The target is a DUF1876 domain-containing protein. Its binding site is a largely hydrophobic surface where a helix lies beside β-strands, with charged residues around the rim.

Target sequence: MRDVWIRTANRSLIRADKVTEISSSSRGSVHEETGYSVKVVAGDKAFTLIDNSDRVGTKAERLDHAGQMQDALLLAIDAASDAGPSTVISHEEDRERWMLTLASDLAGDFTPLRYTKN

Starting binder, a 67-residue helical miniprotein: MTKEEALELRDIVYRYYKGKIEVEELLKALEKHPEFNEEIEKYKKNEYTADVLLLKVAAKIYKVIAQ

Predicted complex (target, then binder):
């Protein structure tokens, strides 16, 4: 089995097999009255995976959504592990879903953007 | 399915995740391949959400690509 990676909100990568805790909140980092967040602990450090500022709803509704994203992360990790090749799990804000990307595809995937491979 | 078909499906899955196509177009592509019939049926029966459908089919597609 190859490595499963998770893309954090600030674009860093952590290993999924180092995650020891997943947590969620009905508050985003910008506005405490909208949004939600999902965080993980890996290697004794906390990382934010989702920092949404836009979701509208009651606190209970936003917390329920955050919990669904938290549960979906577990399913994404399981699916990525079953796939076999190295993959990156990332949050797609427009779809509000976890995306699985083959690590081999990272170099050329951001249309219309260009960037230099190193 | 063939590896070439899996690579085409991977591109379609990425386009769906990026919001360039909707679930109906994704389903049209998946329905061409009987390997996904069970997952598609579970989605249509509301046993899978769209998220679970995507995870299951992506795992199968990526496994073929890696072979």
């Amino acid at each position: 089995m190859r490595d499963v990676w998770i893309r954090t909100a600030n674009r860093s990568l952590i290993r999924a097999d180092k995650v020891t805790e997943i947590s969620s909140s009905s508050r985003g980092s910008v506005h405490e009255e909208t949004g939600y967040s999902v965080k993980v602990v890996a290697g004794d450090k906390a990382f934010t995976l989702i920092d949404n500022s836009d979701r509208v709803g009651t606190k209970a509704e936003r917390l329920d959504h955050a919990g669904q994203m938290q549960d979906a992360l577990l399913l994404a990790i399981d699916a990525a592990s079953d796939a076999g090749p190295s993959t990156v799990i990332s949050h797609e804000e427009d779809r509000e879903r976890w995306m699985l990307t083959l690590a081999s595809d990272l170099a050329g995937d951001f249309t219309p953007l260009r960037y230099t491979k190193n | 399915m063939t590896k070439e078909e899996a690579l085409e499906l991977r591109d379609i899955v990425y386009r769906y995740y990026k919001g360039k196509i909707e679930v109906e177009e994704l389903l049209k592509a998946l329905e061409k391949h009987p390997e996904f019939n069970e997952e598609i049926e579970k989605y249509k029966k509301n046993e899978y959400t769209a998220d679970v459908l995507l995870l299951k089919v992506a795992a199968k597609i990526y496994k073929v690509i890696a072979q």

Binder helix 1 runs along the target from R95 to D105, while binder helix 4 lies between the target helix carrying L75, A79 and A83 and the strand carrying L100 and L102. Each design below mutates the running best binder and is compared with it. All structures and outcomes are computed predictions, with nothing measured in a laboratory.

## Design 1: Y16→D/Y17→L/D51→E/Y62→V

Binder Y16 contacts target R95 and R97, Y17 rests on target M99, and D51 forms a salt bridge with target R97. Binder Y62 lies against target L100 and L102, hydrogen bonding to the L100 backbone.

The mutant is expected to be a much weaker binder, and it cannot be placed reliably on the target. Removing three aromatic rings probably costs considerable packing, though no single mutation can be blamed.

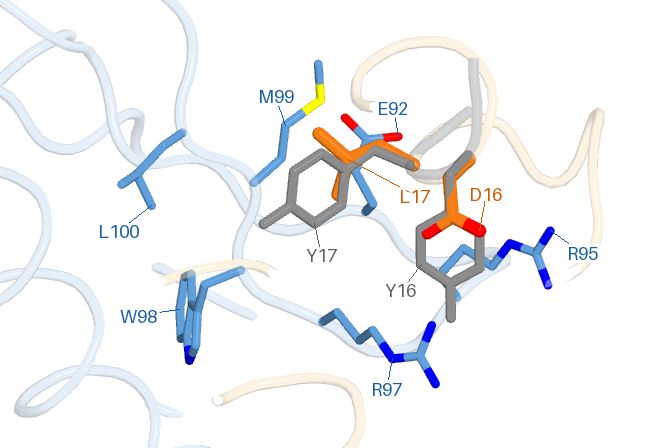
Y17→L and Y16→D on the earlier pose near target R95, R97 and M99, with old side chains gray, new ones orange and target residues blue. In every panel, a dashed line is a polar contact in that particular model; some don't hold up in repeat predictions, and the text doesn't count them.

## Design 2: R10→L/Y14→R/K18→D/D51→E

Binder R10, K18 and D51 form salt bridges with target D105, E92 and R97, respectively. Binder Y14 covers target M99 and T101 and hydrogen bonds to D105 and the L102 backbone.

Much weaker binding is predicted, with no dependable docking arrangement. Plausible contributors are the lost tyrosine, the lost partner for target D105, and a negative charge placed near target E92.

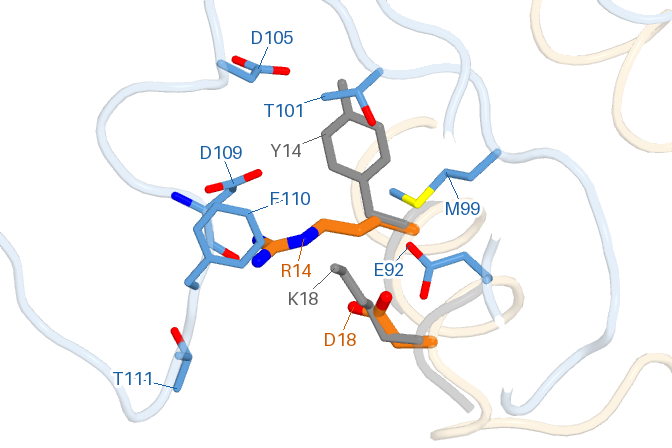
Y14→R and K18→D on the earlier pose, near target E92, M99, T101 and D105.

## Design 3: L55→F

Binder L55, in helix 4, sits among target L75, A76, A79 and L100.

The phenylalanine version is expected to be a stronger binder and becomes the running best. The ring keeps those neighbors and also reaches target W98, although binder Y16 stops packing against target R97. The larger nonpolar side chain probably fills the space between helix and strand more completely.

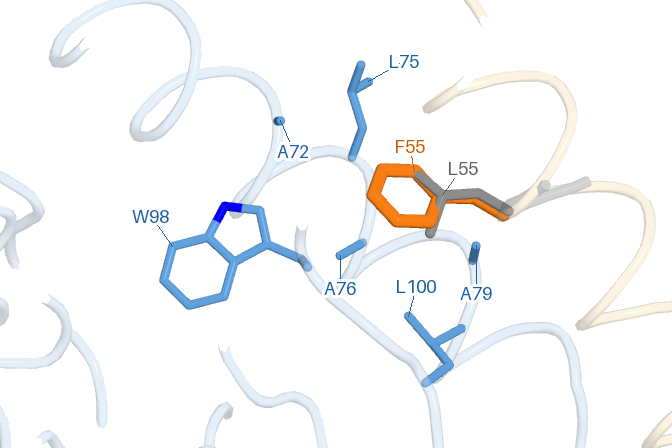
L55→F among target L75, A76, A79, W98 and L100.

## Design 4: Y14→L/I21→V/A59→S/V64→A

Binder Y14 hydrogen bonds to target L102 and D105, and the backbone of loop residue I21 bonds to target R95. In binder helix 4, A59 meets target A79 and A83, while V64 has no lasting contact.

This combination is expected to be a much weaker binder, and its position on the target is uncertain. Leucine cannot reproduce tyrosine's side-chain hydrogen bonds, which makes Y14→L a suspect, but the other mutations confound the comparison.

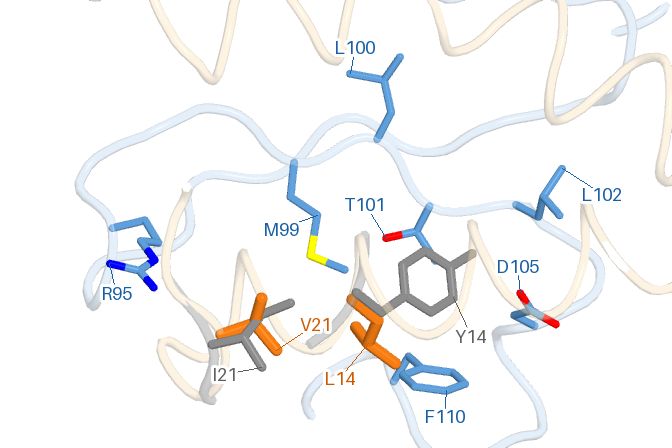
Y14→L and I21→V on the earlier pose, near target R95, M99, L102 and D105.

## Design 5: Y14→F

The ring of binder Y14 touches target M99, T101 and F110, and its hydroxyl bonds to target D105 and the L102 backbone. Phenylalanine removes only that hydroxyl.

The result is expected to be a much weaker binder, with no trustworthy model of the complex. Because the ring remains, the hydrogen bonds are the likely requirement: a hydroxyl can donate to a carboxylate while accepting from a backbone amide.

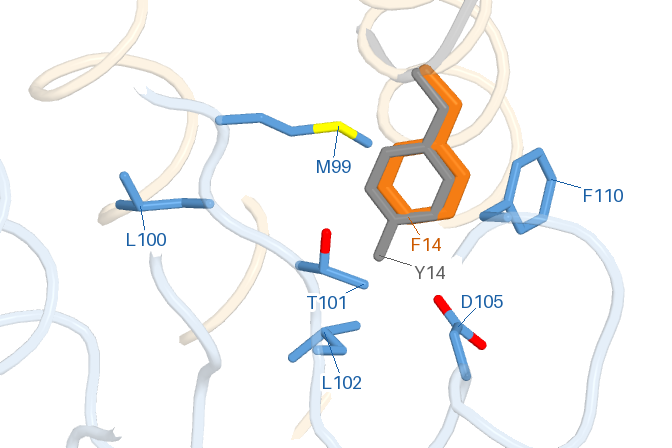
Y14→F on the earlier pose, beside target M99, T101, L102 and D105.

## Design 6: Y62→F

The same substitution now falls on binder Y62, which contacts target L100 and L102 and hydrogen bonds to the L100 backbone.

Here stronger binding is predicted, and Y62→F joins L55→F in the running best. The hydrogen bond disappears, but the ring adds contacts with target P85, T87 and T101. Binder Y17 and A58 gain contacts with target R97 and L100, respectively, while binder R10 leaves target L102. In this background, broader packing appears to outweigh the lost bond.

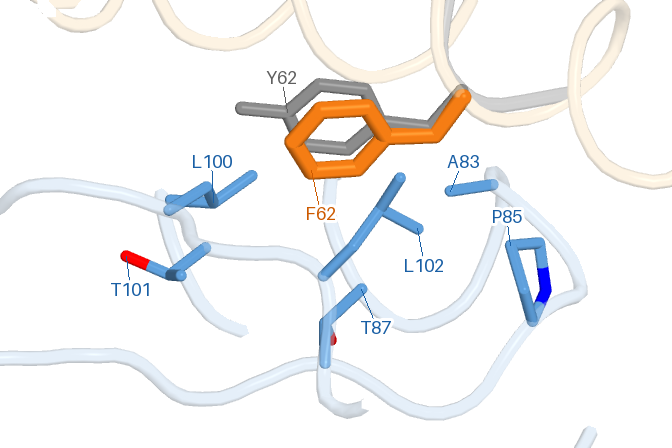
Y62→F among target P85, T87, L100, T101 and L102.

## Design 7: L7→K/Y17→D/D51→G/F62→Y

Binder L7 has no stable target partner. Y17 lies along target R97, W98 and M99, D51 pairs with target R97, and F62 occupies the patch around target L100.

This design is expected to be a much weaker binder. Binder D17 gains a salt bridge to target R97 but sits near the like charge of target E92. G51 only grazes the target, Y62 regains its bond to the target backbone, and K7 stays clear. Repulsion and the loss of the ring at position 17 may outweigh the new pairing, though neither is isolated.

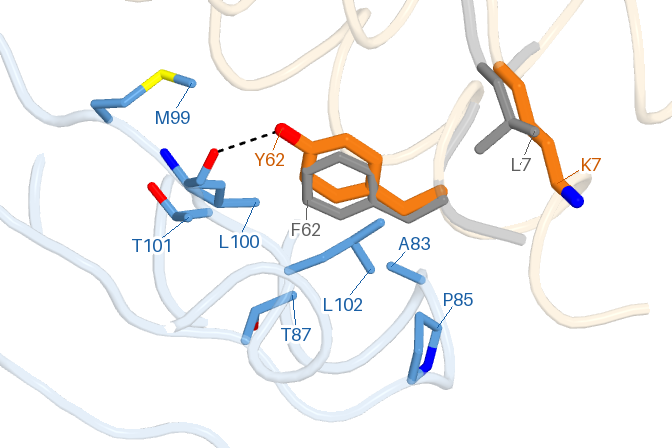
F62→Y and L7→K, with target T87, L100, T101 and L102.

## Design 8: E8→L/D11→S/F55→S/A58→L

In binder helix 1, E8 makes no persistent contact and D11 touches target Y115. In helix 4, F55 nestles among target L75, A76, W98 and L100, and A58 also meets L100.

Predicted binding is far weaker, and no clear pose emerges. Serine at 55 would leave a hydrophobic hollow unfilled, and leucine at 58 might crowd the target strand.

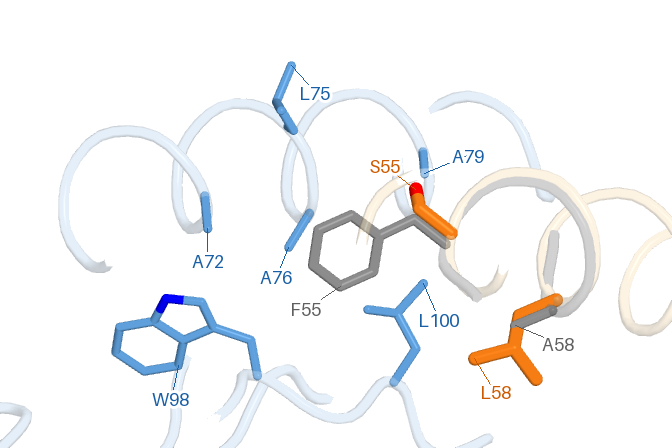
F55→S and A58→L on the earlier pose, near target L75, A76, W98 and L100.

## Design 9: K45→N

Binder K45 lies in helix 3, without a consistent target contact.

The mutant is expected to bind about equally well and is not carried forward. N45 likewise stays off the interface. Binder Y17 loses its packing against target R97, apparently at little cost.

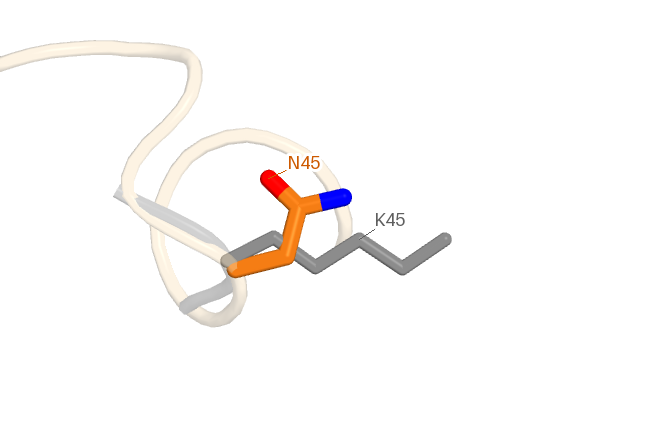
K45→N, with no target residue close enough to show.

## Design 10: Y14→V

Valine replaces binder Y14, which spans target M99, T101 and F110 and hydrogen bonds to L102 and D105.

A much weaker binder is expected, with no reliable placement. Short, branched valine offers neither ring nor hydroxyl, consistent with the inference that this position needs tyrosine's hydrogen bonds.

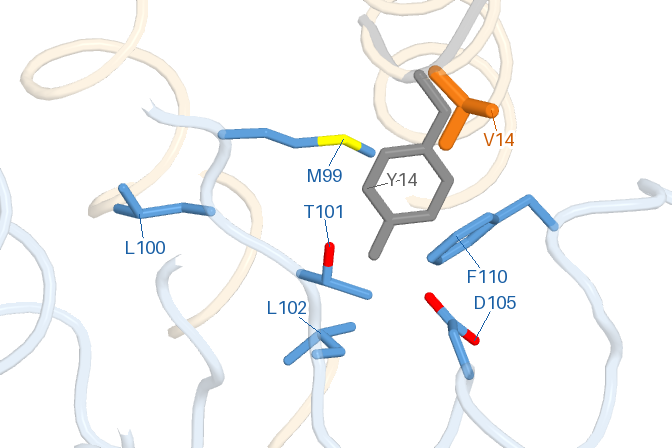
Y14→V on the earlier pose, beside target M99, T101, L102 and D105.

## Design 11: Y16→A/T49→N/V57→A/A58→S

Binder Y16 leans on target R95 and bonds to it through its own backbone, and A58 touches target L100. Binder T49, in a loop, and V57, in helix 4, have no regular partners.

Together these mutations are expected to give a stronger binder, and all four enter the running best. The backbones of binder A16 and Y17 now hydrogen bond to target R97, and S58 still touches target L100. Y17 also reaches L100, giving up its packing on target R97 and its bond to the W98 backbone, while binder K18 stops packing against target E92. A smaller residue at 16 may let helix 1 settle differently against the strand, but the credit belongs to the set.

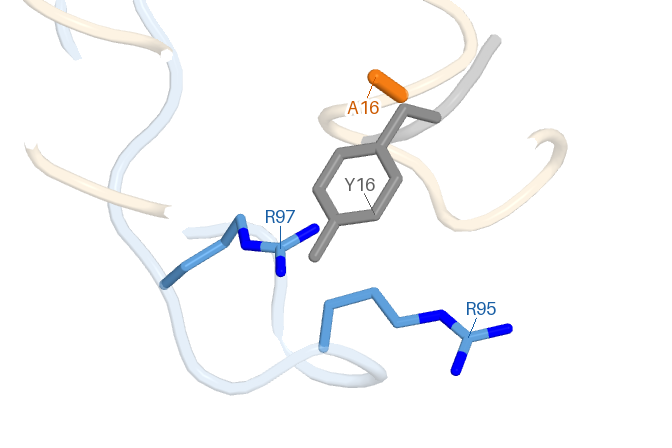
Y16→A beside target R95 and R97.

## Design 12: Y17→V/G19→Q/L54→Y/F62→L

Binder Y17 covers target W98, M99 and L100. Loop residue G19 brushes target R95 and R97, L54 rests against R97, and F62 contacts target A83, P85, T87 and L100 through L102.

The variant is expected to be a far weaker binder, and its docking is unresolved. Shrinking two well-packed rings is a plausible cause, as is extra bulk near target R97.

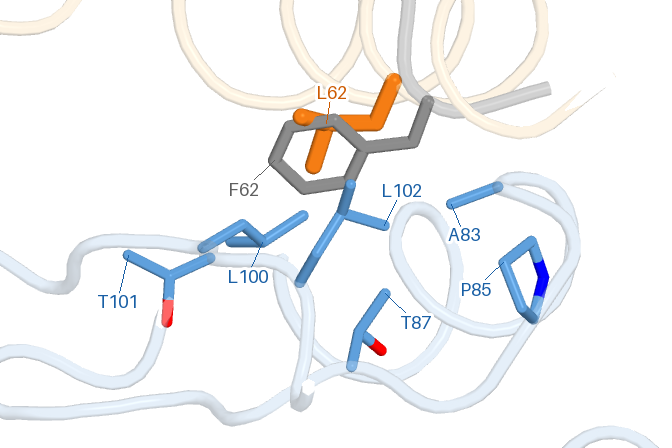
F62→L among target A83, P85, T87, L100 and L102.

## Design 13: K18→L/D51→P/V52→E/F62→S

Binder K18 touches target M99, D51 pairs with target R97, V52 skims target L75, and F62 sits between target P85 and L102.

The prediction is for much weaker binding, without a credible pose. Serine forfeits the ring's packing, glutamate brings charge near a nonpolar surface, and proline may disturb helix 4. Their effects cannot be separated.

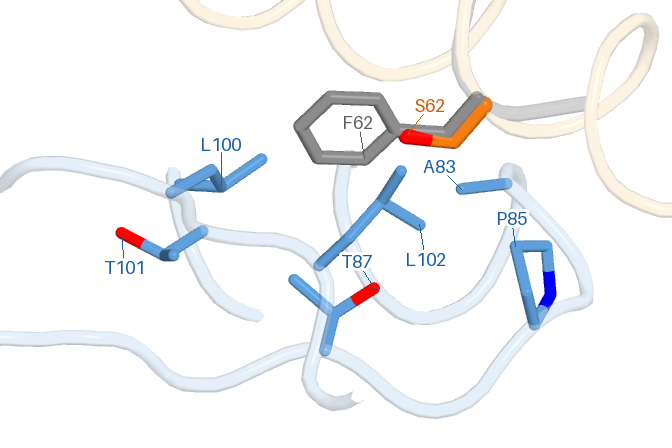
F62→S on the earlier pose, among target P85, T87, L100 and L102.

## Design 14: A59→Y

The methyl group of binder A59 faces A79 and A83 on the target helix.

With tyrosine here, the design is expected to be a much weaker binder. Y59 touches target A79 and A80 and hydrogen bonds to the D82 backbone. However, binder F62 loses target A83 and P85, and binder Y17 loses target W98. The large ring probably wedges apart surfaces that alanine allows to meet.

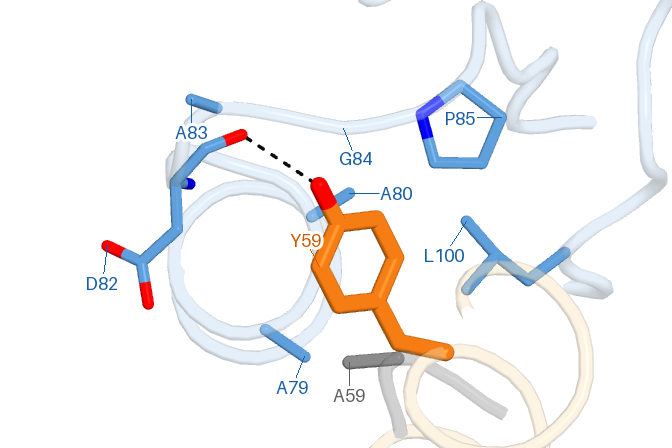
A59→Y beside target A79, A80, D82 and A83.

## Design 15: Y48→I

Binder Y48 occupies a loop and has no sustained contact with the target.

Expected binding is essentially unchanged, so the running best stands. Isoleucine does not engage the target either, which probably explains the tolerance.

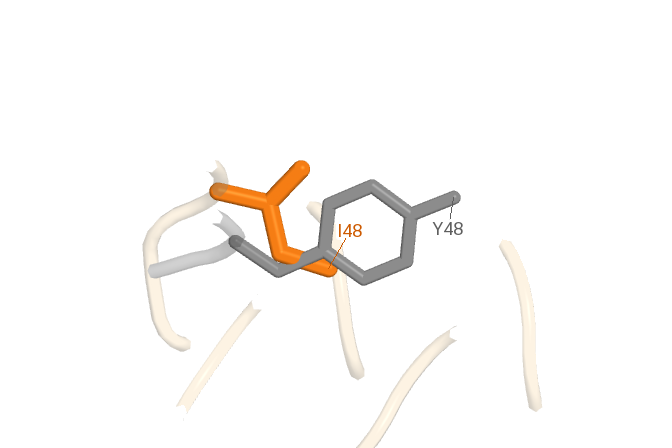
Y48→I, with no target residue near enough to draw.

## Design 16: D51→S

Binder D51, in helix 4, forms a salt bridge with target R97.

The serine variant is expected to be neither stronger nor weaker, and D51 is retained. S51 scarcely reaches R97, suggesting that the bridge adds little. Charge pairs at an interface rim often gain only about as much as they lose by shedding water.

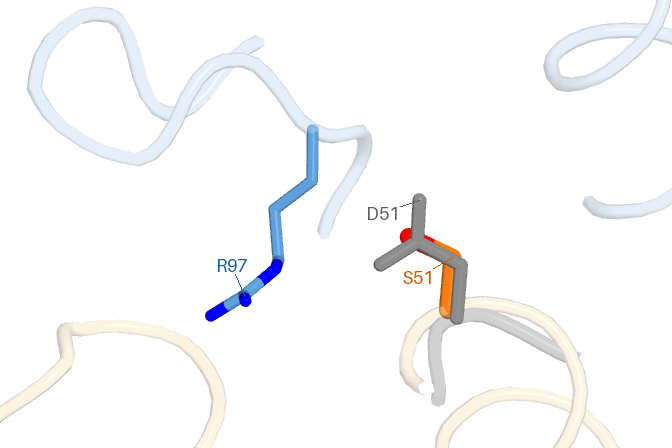
D51→S beside target R97.

## Design 17: F62→Y

This mutation restores the hydroxyl to binder F62, whose ring contacts target A83, P85, T87 and L100 through L102.

A comparable binder is expected, and F62 stays. Tyrosine recovers the bond to the target L100 backbone but loses A83, P85 and T101. Binder R10 regains target L102, while binder S58 leaves target L100. Bonding and packing seem to balance here, so phenylalanine's advantage in Design 6 may depend on the surrounding sequence.

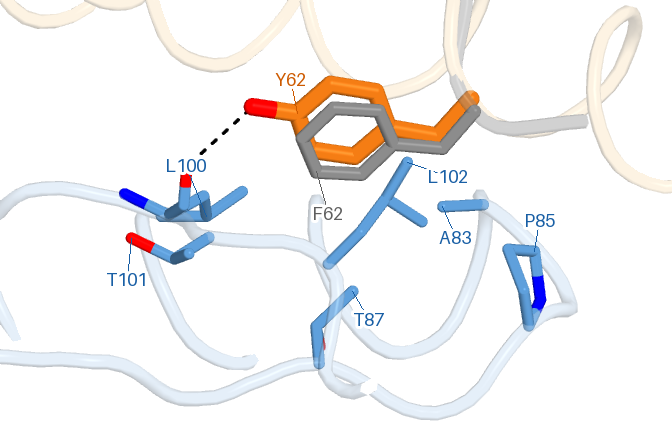
F62→Y among target A83, P85, T87, L100 and L102.

## Design 18: Y17→I

Binder Y17 lies across target W98, M99 and L100, and its backbone hydrogen bonds to target R97.

Isoleucine is expected to make a weaker binder and is not kept. It preserves the backbone bond and touches target R97 and M99, but misses W98 and L100. The shorter side chain probably cannot cover as much of the strand.

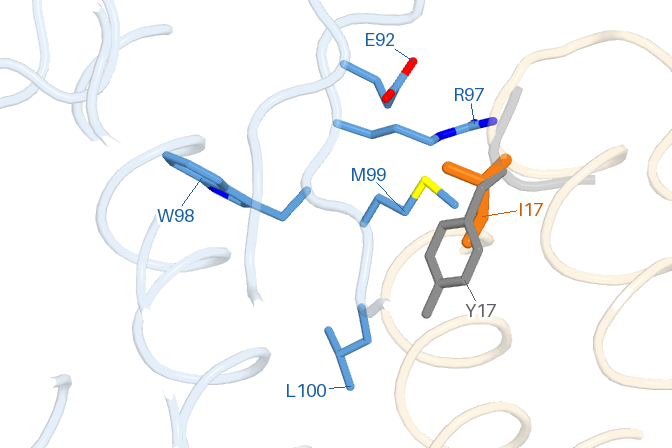
Y17→I near target R97, W98, M99 and L100.

## What the target wants

The best overall is Design 11, which carries Y16→A/T49→N/L55→F/V57→A/A58→S/Y62→F relative to the start. It is expected to be a much stronger binder than the starting design, and its interface is modeled with confidence.

Final sequence: MTKEEALELRDIVYRAYKGKIEVEELLKALEKHPEFNEEIEKYKKNEYNADVLLFKASAKIFKVIAQ

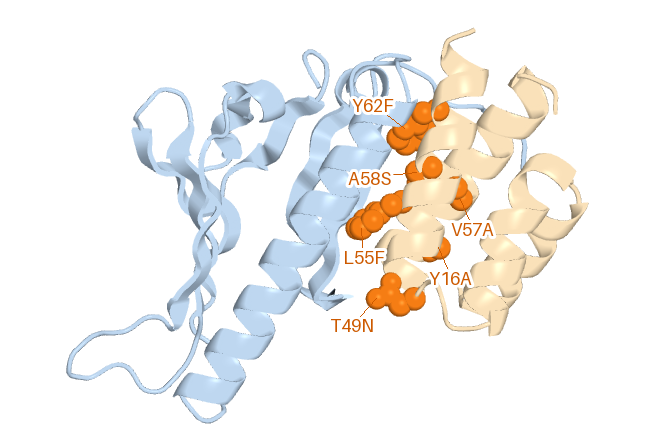
The whole final complex, with the target pale blue, the binder pale orange and side chains that differ from the start as orange spheres.

On binder helix 1, the predictions favor tyrosine at 14, with its hydroxyl reaching target D105 and the L102 backbone, and tyrosine at 17, covering target W98 through L100. Alanine at 16 is favored only as part of a group with N49, A57 and S58.

On binder helix 4, they favor phenylalanine at 55 between target L75 and W98, a small residue at 59 against target A79 and A83, and an aromatic ring at 62 beside target L100 and L102, where phenylalanine matches or exceeds tyrosine. Binder positions 45, 48 and 51 tolerate the single substitutions tried, even at the cost of a salt bridge.

The clearest things to avoid are losing the hydroxyl at 14, adding bulk at 59 and trading the ring at 17 for a shorter side chain. Combined mutations also argue, less directly, against small polar residues at 55 and 62.